User: The target is a bacterial glycosyltransferase family 2 protein.

Target sequence: MKLSVIIPVYNEKSTISEVIEKVREVPIDKEIIVVDDGSTDGTGDILDKHADDPIITVHKSMVNFGKGAAVRIGFEYATGDAVIIQDADLELDPNEYPQLLEPIERGEADVVYGSRFKNLKQKVKLINLLANKFLVFLTNILYHAKLTDMETAYKVFRIDVVKSIKLNSMGFEFEPEVTARVLRAGFKIVEVPITYHPRTVEEGKKIGWKDGFRAISILFKYRFRG

Starting minibinder: MSEFERLIRRLEEFLEQLREKAEEVESEDLYEYIEDYERAYREFKEALEEYGGRFSPEVWRFLGYFISSFAQHLKSELEDLESQ

A model of the two together, with the target as the first chain:
Amino acid sequence: MKLSVIIPVYNEKSTISEVIEKVREVPIDKEIIVVDDGSTDGTGDILDKHADDPIITVHKSMVNFGKGAAVRIGFEYATGDAVIIQDADLELDPNEYPQLLEPIERGEADVVYGSRFKNLKQKVKLINLLANKFLVFLTNILYHAKLTDMETAYKVFRIDVVKSIKLNSMGFEFEPEVTARVLRAGFKIVEVPITYHPRTVEEGKKIGWKDGFRAISILFKYRFRG
Amino acid sequence: MSEFERLIRRLEEFLEQLREKAEEVESEDLYEYIEDYERAYREFKEALEEYGGRFSPEVWRFLGYFISSFAQHLKSELEDLESQ
Repeated sequence: MKLSVIIPVYNEKSTISEVIEKVREVPIDKEIIVVDDGSTDGTGDILDKHADDPIITVHKSMVNFGKGAAVRIGFEYATGDAVIIQDADLELDPNEYPQLLEPIERGEADVVYGSRFKNLKQKVKLINLLANKFLVFLTNILYHAKLTDMETAYKVFRIDVVKSIKLNSMGFEFEPEVTARVLRAGFKIVEVPITYHPRTVEEGKKIGWKDGFRAISILFKYRFRG
Repeated sequence: MSEFERLIRRLEEFLEQLREKAEEVESEDLYEYIEDYERAYREFKEALEEYGGRFSPEVWRFLGYFISSFAQHLKSELEDLESQ
């Protein structure tokens, strides 16, 4: 099984090289697809140093269109049997890729989410992720699911799942859209516990209530609109 | 007037007060912050109008909790701005 690792990046010159090397070091058959979403901080110059690597593909957008757009571009480049999204930071550990792939390799899932909250032992540190709690409750009610984390970057898809759903989101509203689309199409999502190393707690607490309204609207839209 | 409608009206009152305070302070960052909120809220209201007839009681209960929590958040934001 070959894994396509999509790395959407915007203004992360300080971390992007380390992210690429950590992904490269994982002992699985893979390709790396870096989608530079219009960076202006020198990220693009760093990515040029990888242009000759045969397992790395770099796409540079002319302007910032948003994470959803960058991921969709990455899906177009993907040639693997499965696809994962890797943010251009190290809050999530690429060494967890093998265990995230296991349910797909065993035919037990169509999609795997790395859940930061599935294991109760980690629950206390992450109690302030209120937007995720509201979204998960609503998603589970509307779509009859049993998710614990839908805002995770570590979403692994069989390639045919990616090809069968149409995504329209340009920004961060991609996250509720992809989950709604997957569940509406009848695909099976399995969660695997993962370790989470946030850069700052304050950044997680500042995910705004306006993002909650947008996510809720999207969940309603895809539940009820044909 | 239903309990949900009362919660929505209270939320809208807090949003309007927040807009008025932003105009008094004339902060560009605060204007943009509030415009994003207002746009997201309008999209949410449109979804309620279009799909609300199909919501289960569990969905309505969730929305009540969500709106109540958000209204309390906005009240806190207003109190912080008035203390300046």

Model: Every structure and outcome here is a computed prediction, with no lab measurement behind it.

User: The binder's Tyr41, in helix 2, rests against target Phe213. For predicted binding, is Y41H an upgrade or a downgrade?

Model: A downgrade. The mutant has no reliable docking position, so its contacts cannot be read. Histidine is smaller and more polar than tyrosine, and probably covers the nonpolar Phe213 ring less well. The starting design remains the current lead.

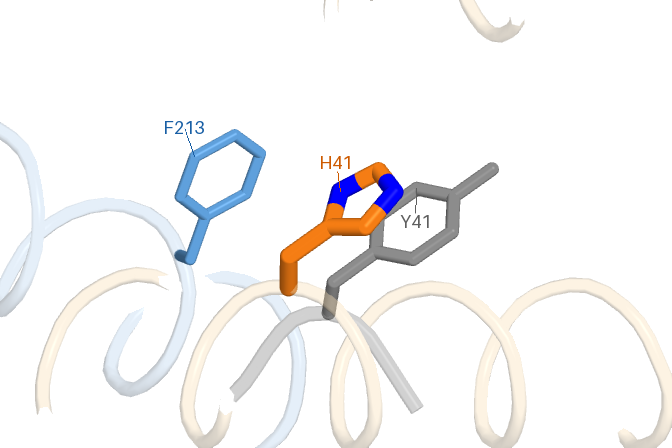
Y41H beside target Phe213, with the old side chain gray, the new one orange and target residues blue. Here and below, any dashes link polar atoms that lie close in one sampled model; a bond that most other predictions lack is treated as absent in the text.

User: In binder helix 3, Phe62 touches target Phe134, Leu138 and Ile216; Phe66 touches Phe134, Trp209, Gly212, Phe213 and Ile216; and Ser69 meets Trp209. Should I expect F62V, F66Y and S69G to leave binding intact, or change it?

Model: Expect a change for the better, so all three carry forward. Tyr66 keeps the old ring's partners, adds target Ala131 and hydrogen-bonds to the Trp209 backbone. Val62 retains only Leu138, and Gly69 just grazes Trp209. Elsewhere, binder Ala40 reaches target Phe213, and binder Glu43 forms a salt bridge with target Arg214. The tyrosine hydroxyl may anchor an already well-packed ring, though the mutations share the credit.

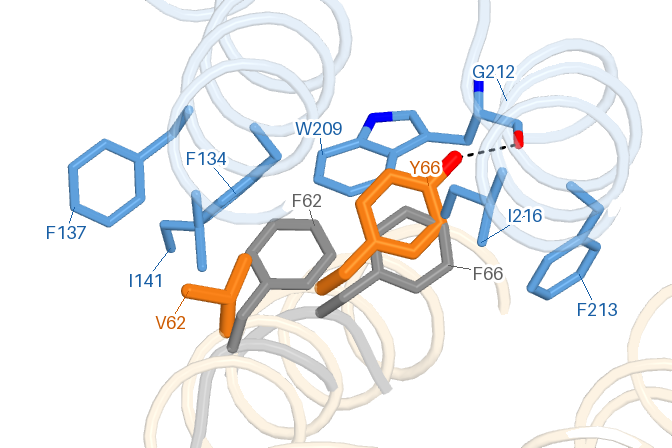
F66Y and F62V with target Phe134, Trp209, Phe213 and Ile216.

User: Binder Arg39 sits near the like-charged target Arg214, Phe44 lies against target Phe213 and Ile216, and Leu63 against Ile216 and Phe220. If built, would a mutant with R39W, F44Y and L63F beat the current lead at binding?

Model: Probably not; it is predicted to fall far short, with no dependable pose. Larger side chains at 44 and 63 may crowd the nonpolar interface, but the three effects cannot be separated.

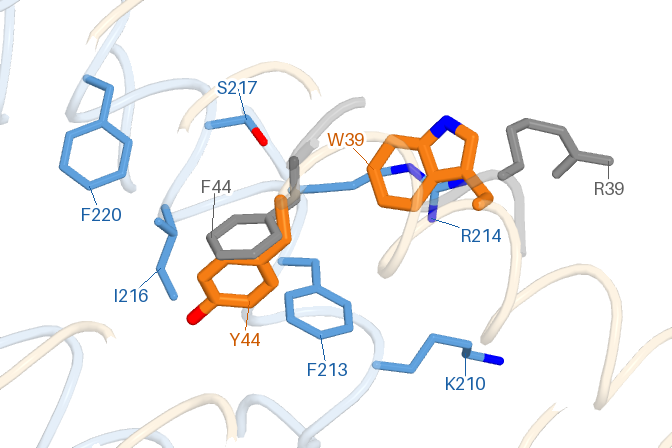
F44Y and R39W, laid onto the earlier design's pose, near target Phe213, Arg214 and Ile216.

User: Binder Phe44 contacts target Phe213 and Ile216, while binder Phe70 contacts Trp209 and Phe213. What do F44W and F70L do to predicted affinity?

Model: They lower it. Both new side chains keep the same partners, and binder Glu77 gains a salt bridge with target Lys205, but binder Ile67 loses Phe213. The bulkier tryptophan might disturb the packing around Phe213, although the leucine could also be responsible.

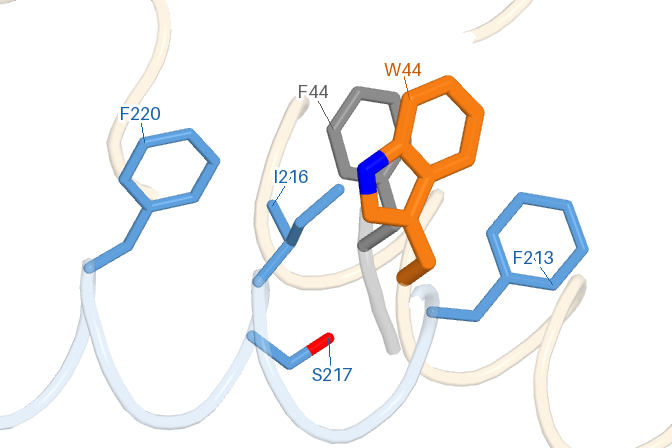
F44W with target Phe213, Ile216, Ser217 and Phe220.

User: In helix 3, binder Tyr65 leans on target Phe134, and Phe70 on target Trp209 and Phe213. Is Y65G with F70I a predicted upgrade or downgrade?

Model: An upgrade, and it becomes the current lead. Gly65 hardly meets Phe134, while Ile70 keeps both aromatic partners. Binder Tyr37 gains Phe213 as binder Ile67 loses it. Shedding two large rings may let the helices settle better against the target, but neither mutation is isolated.

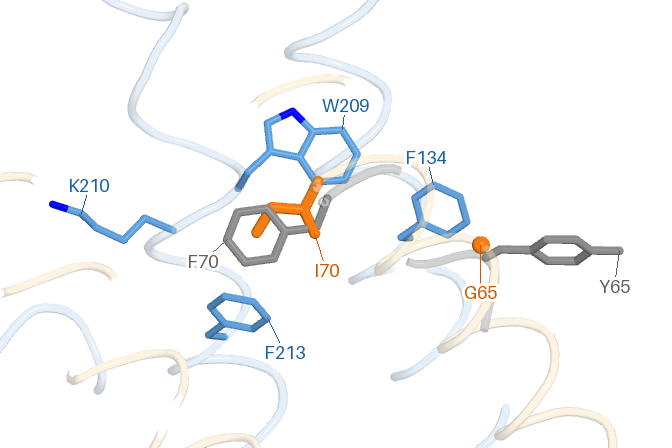
F70I and Y65G near target Phe134, Trp209 and Phe213.

User: Along helix 2, binder Phe44 touches target Phe213 and Ile216, Tyr51 touches Phe220, Lys221 and Phe224, and Arg54 rests on Phe224 and hydrogen-bonds to its backbone. Should I expect F44V, Y51L and R54I to leave binding intact?

Model: No, the prediction is far worse, and the binder cannot be placed with confidence. Two rings and a hydrogen-bonding side chain disappear together, which probably leaves helix 2 with too little to grip the target.

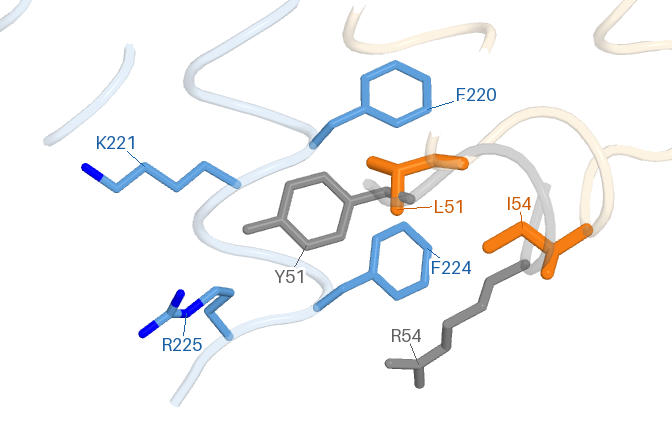
Y51L and R54I near target Phe220, Lys221, Phe224 and Arg225.

User: Binder Arg39 is close to target Arg214, Ala40 touches Phe213 and Arg214, and Tyr41 touches Phe213. Would R39E, A40S and Y41L together beat the current lead at binding?

Model: Probably not; the mutant is predicted to fall short. Glu39 finds no lasting partner. Ser40 keeps Phe213 and hydrogen-bonds to Arg214, Leu41 still meets Phe213, and binder Ile67 regains it. These contacts do not explain the decline. As with histidine earlier, position 41 may miss tyrosine's broad ring, but that is only an inference.

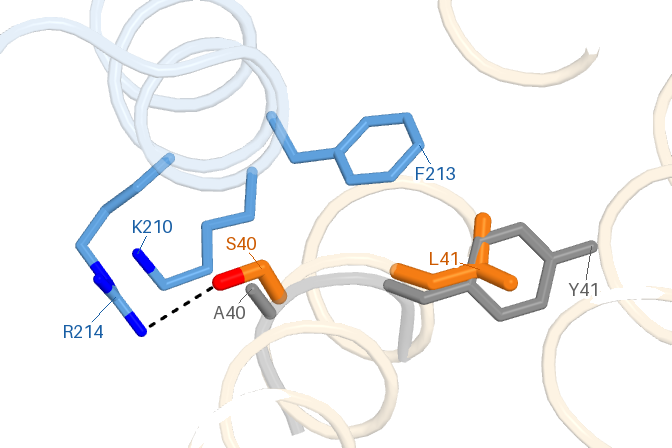
A40S and Y41L with target Lys210, Phe213 and Arg214.

User: Binder Ile70 lies against target Trp209 and Phe213. What does I70V do to predicted affinity?

Model: It raises it, making this mutant the current lead. Val70 keeps both partners, and binder Ile67 returns to Phe213. Here the gain belongs to a single mutation. Valine is one carbon shorter than isoleucine, so it probably stays in touch with the two rings while letting its neighbors fit more snugly.

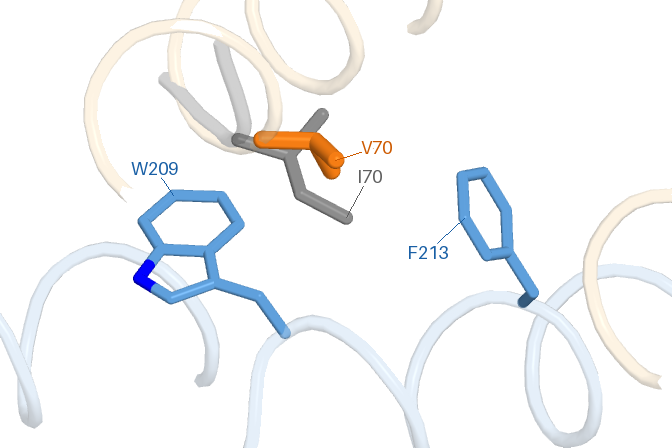
I70V beside target Trp209 and Phe213.

User: Binder Glu43 forms a salt bridge with target Arg214, and binder Tyr51 contacts Phe220, Lys221 and Phe224. For predicted binding, are E43Q and Y51F an upgrade or a downgrade?

Model: Neither; it is a sideways move, and the current lead stays. Gln43 only brushes Arg214 and Ser217, while Phe51 keeps the tyrosine's partners and adds target Arg225. Unless the effects cancel, neither the salt bridge nor the hydroxyl at 51 seems essential.

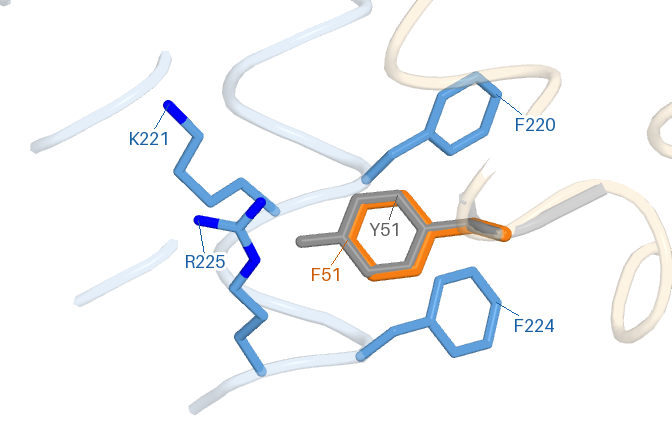
Y51F with target Phe220, Lys221, Phe224 and Arg225.

User: Binder Phe44 sits on target Phe213 and Ile216, and Val62 now only skims Phe134, Phe137, Leu138 and Ile141. Should I expect F44W and V62Y to preserve binding or change it?

Model: Expect a large change for the worse, with no trustworthy pose. Both mutations add bulk, which may hold the binder's helices away from the target. Trp44 has now appeared in two poorer mutants, though never alone.

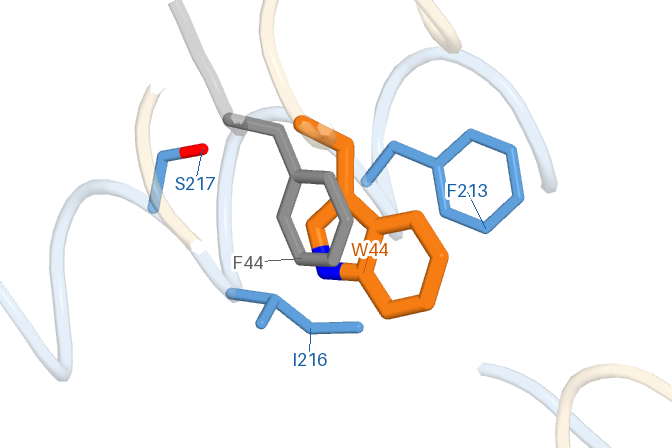
F44W near target Phe213, Ile216 and Ser217.

User: Binder Leu11, in helix 1, grazes target Phe213. Tyr51 contacts Phe220, Lys221 and Phe224, and Val62 lightly meets Phe134, Phe137, Leu138 and Ile141. Would L11I, Y51V and V62Y beat the current lead at binding?

Model: Probably not; the prediction falls far short and gives no convincing placement. Valine likely cannot span the surface that the ring at 51 covers, and Tyr62 is again a suspect. The contribution of Ile11 is unknown.

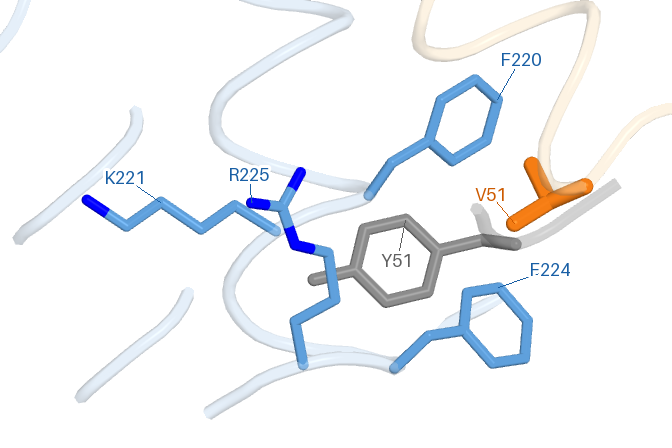
Y51V near target Phe220, Lys221, Phe224 and Arg225.

User: Binder Tyr37 lies against target Lys210 and Phe213. What does Y37W do to predicted affinity?

Model: Nothing meaningful; it holds steady, and Tyr37 stays. Trp37 keeps both partners and also reaches target Trp209. The site appears to have room for a larger ring without rewarding the extra contact.

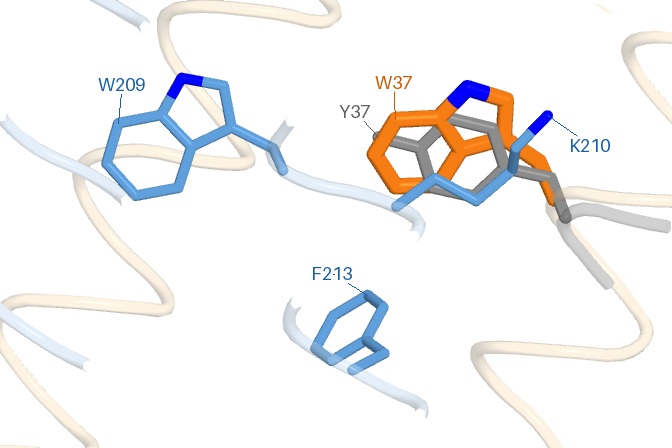
Y37W with target Trp209, Lys210 and Phe213.

User: In helix 2, binder Asp29 has no consistent target contact, Tyr33 touches target Lys210, and Arg39 lies near target Arg214. Do D29A, Y33E and R39E make a predicted upgrade or downgrade?

Model: Neither; the mutant is about level and is not carried forward. Ala29 stays clear of the target, Glu33 scarcely reaches Lys210, and Glu39 scarcely reaches Arg214. Opposite charges look attractive, but neither glutamate forms a salt bridge, perhaps because water competes for them at the interface's edge.

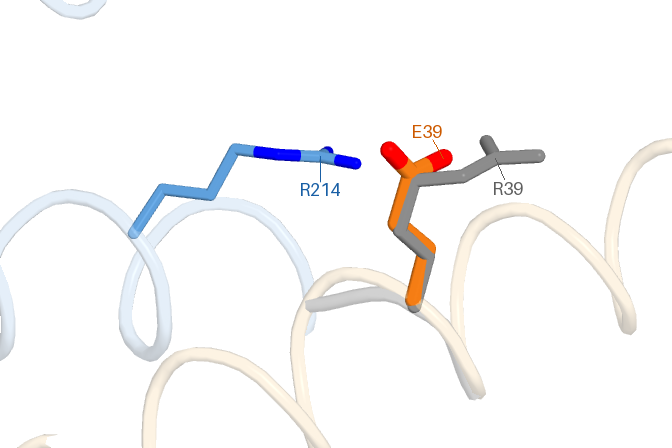
R39E beside target Arg214.

User: Binder Phe44 contacts target Phe213 and Ile216. Should I expect F44V by itself to leave binding intact?

Model: No, expect it to be much worse, with no reliable pose. Valine is also nonpolar, but it probably leaves a gap where the ring met those two residues. This mutation alone could account for the earlier drop with Y51L and R54I, so that mutant says little about those two.

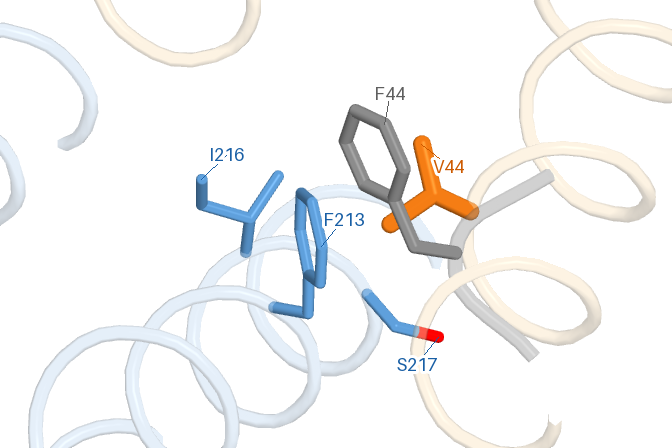
F44V near target Phe213, Ile216 and Ser217.

User: Binder Arg54 rests on target Phe224 and hydrogen-bonds to its backbone, while Val62 skims Phe134, Phe137, Leu138 and Ile141. Would R54K with V62M beat the current lead at binding?

Model: Probably not; it is predicted to fall well short. Lys54 still touches Phe224 but loses the hydrogen bond. Met62 presses against Phe134, Phe137 and Ile141, while binder Val59 loses target Leu138 and binder Leu63 loses target Ile216. The longer methionine may displace its neighbors, the missing bond may matter, or both.

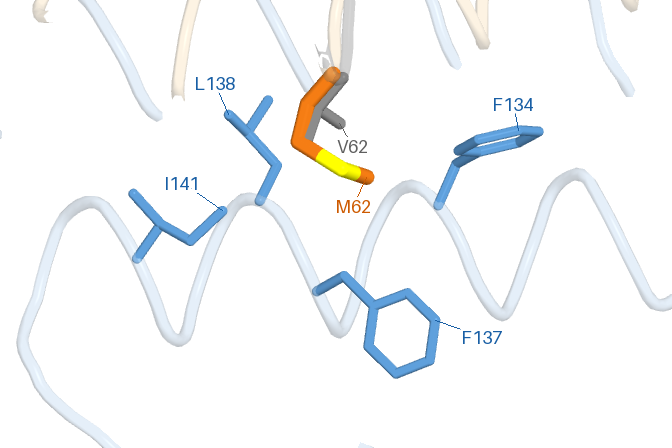
V62M with target Phe134, Phe137, Leu138 and Ile141.

User: Binder Tyr37 touches target Lys210 and Phe213, Ala40 touches Phe213 and Arg214, and Tyr51 touches Phe220, Lys221 and Phe224. What do Y37E, A40L and Y51V do to predicted affinity?

Model: They lower it sharply, and no credible pose emerges. Glutamate would put a charge beside Phe213, leucine may overfill alanine's space, and valine removes the ring at 51. Any of these could contribute.

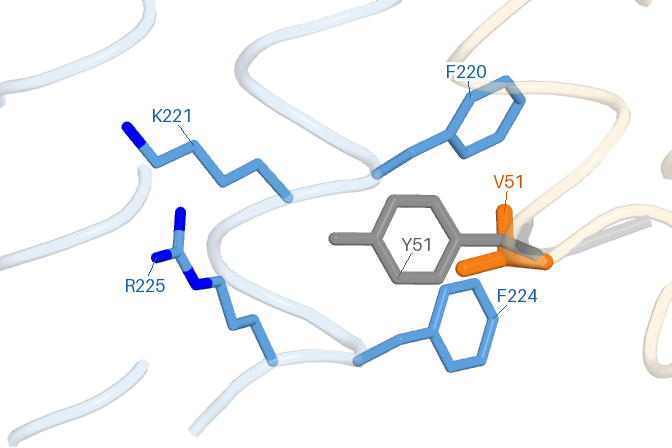
Y51V, laid onto the earlier design's pose, near target Phe220, Lys221, Phe224 and Arg225.

User: Which design is best overall?

Model: The one reached with I70V, which differs from the start by F62V, Y65G, F66Y, S69G and F70V. It is predicted to bind far better than the starting design, with a confidently modelled interface.

Final sequence: MSEFERLIRRLEEFLEQLREKAEEVESEDLYEYIEDYERAYREFKEALEEYGGRFSPEVWRVLGGYISGVAQHLKSELEDLESQ

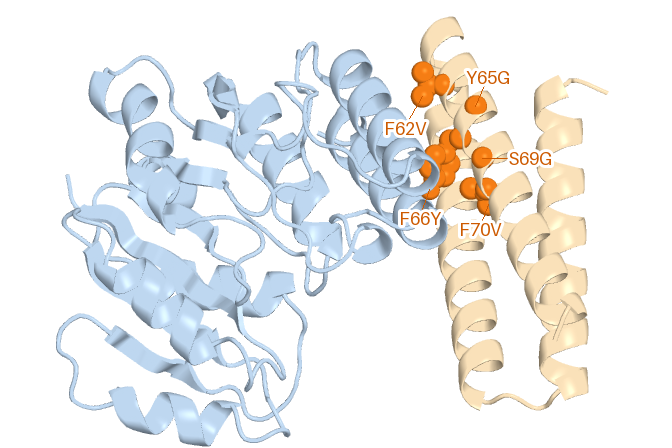
The whole final complex, with the target pale blue, the binder pale orange and side chains that differ from the start as orange spheres.

User: What does this target want from a binder?

Model: The predictions favor two helices covering the target's nonpolar face along Trp209, Phe213, Ile216, Phe220 and Phe224, with Phe134 and Leu138 alongside.

On binder helix 2, they favor rings: Phe44 against target Phe213 and Ile216, Tyr41 against Phe213, and tyrosine or phenylalanine at 51 against Phe220 and Phe224. Position 37 accepts tyrosine or tryptophan. Single mutations support only the choices at 37, 41 and 44. Combined mutants suggest keeping Ala40 small and retaining Arg54 for its hydrogen bond to the target backbone.

On helix 3, they favor Tyr66, which packs broadly and hydrogen-bonds to the target's Trp209 backbone, surrounded by compact residues. Valine beats isoleucine at 70, while Val62, Gly65 and Gly69 have support only in combination.

They argue against valine at 44 and histidine at 41 and, less certainly, against larger rings at 44, valine at 51 and added bulk at 62. Extra negative charge facing target Lys210 and Arg214 brings no predicted gain.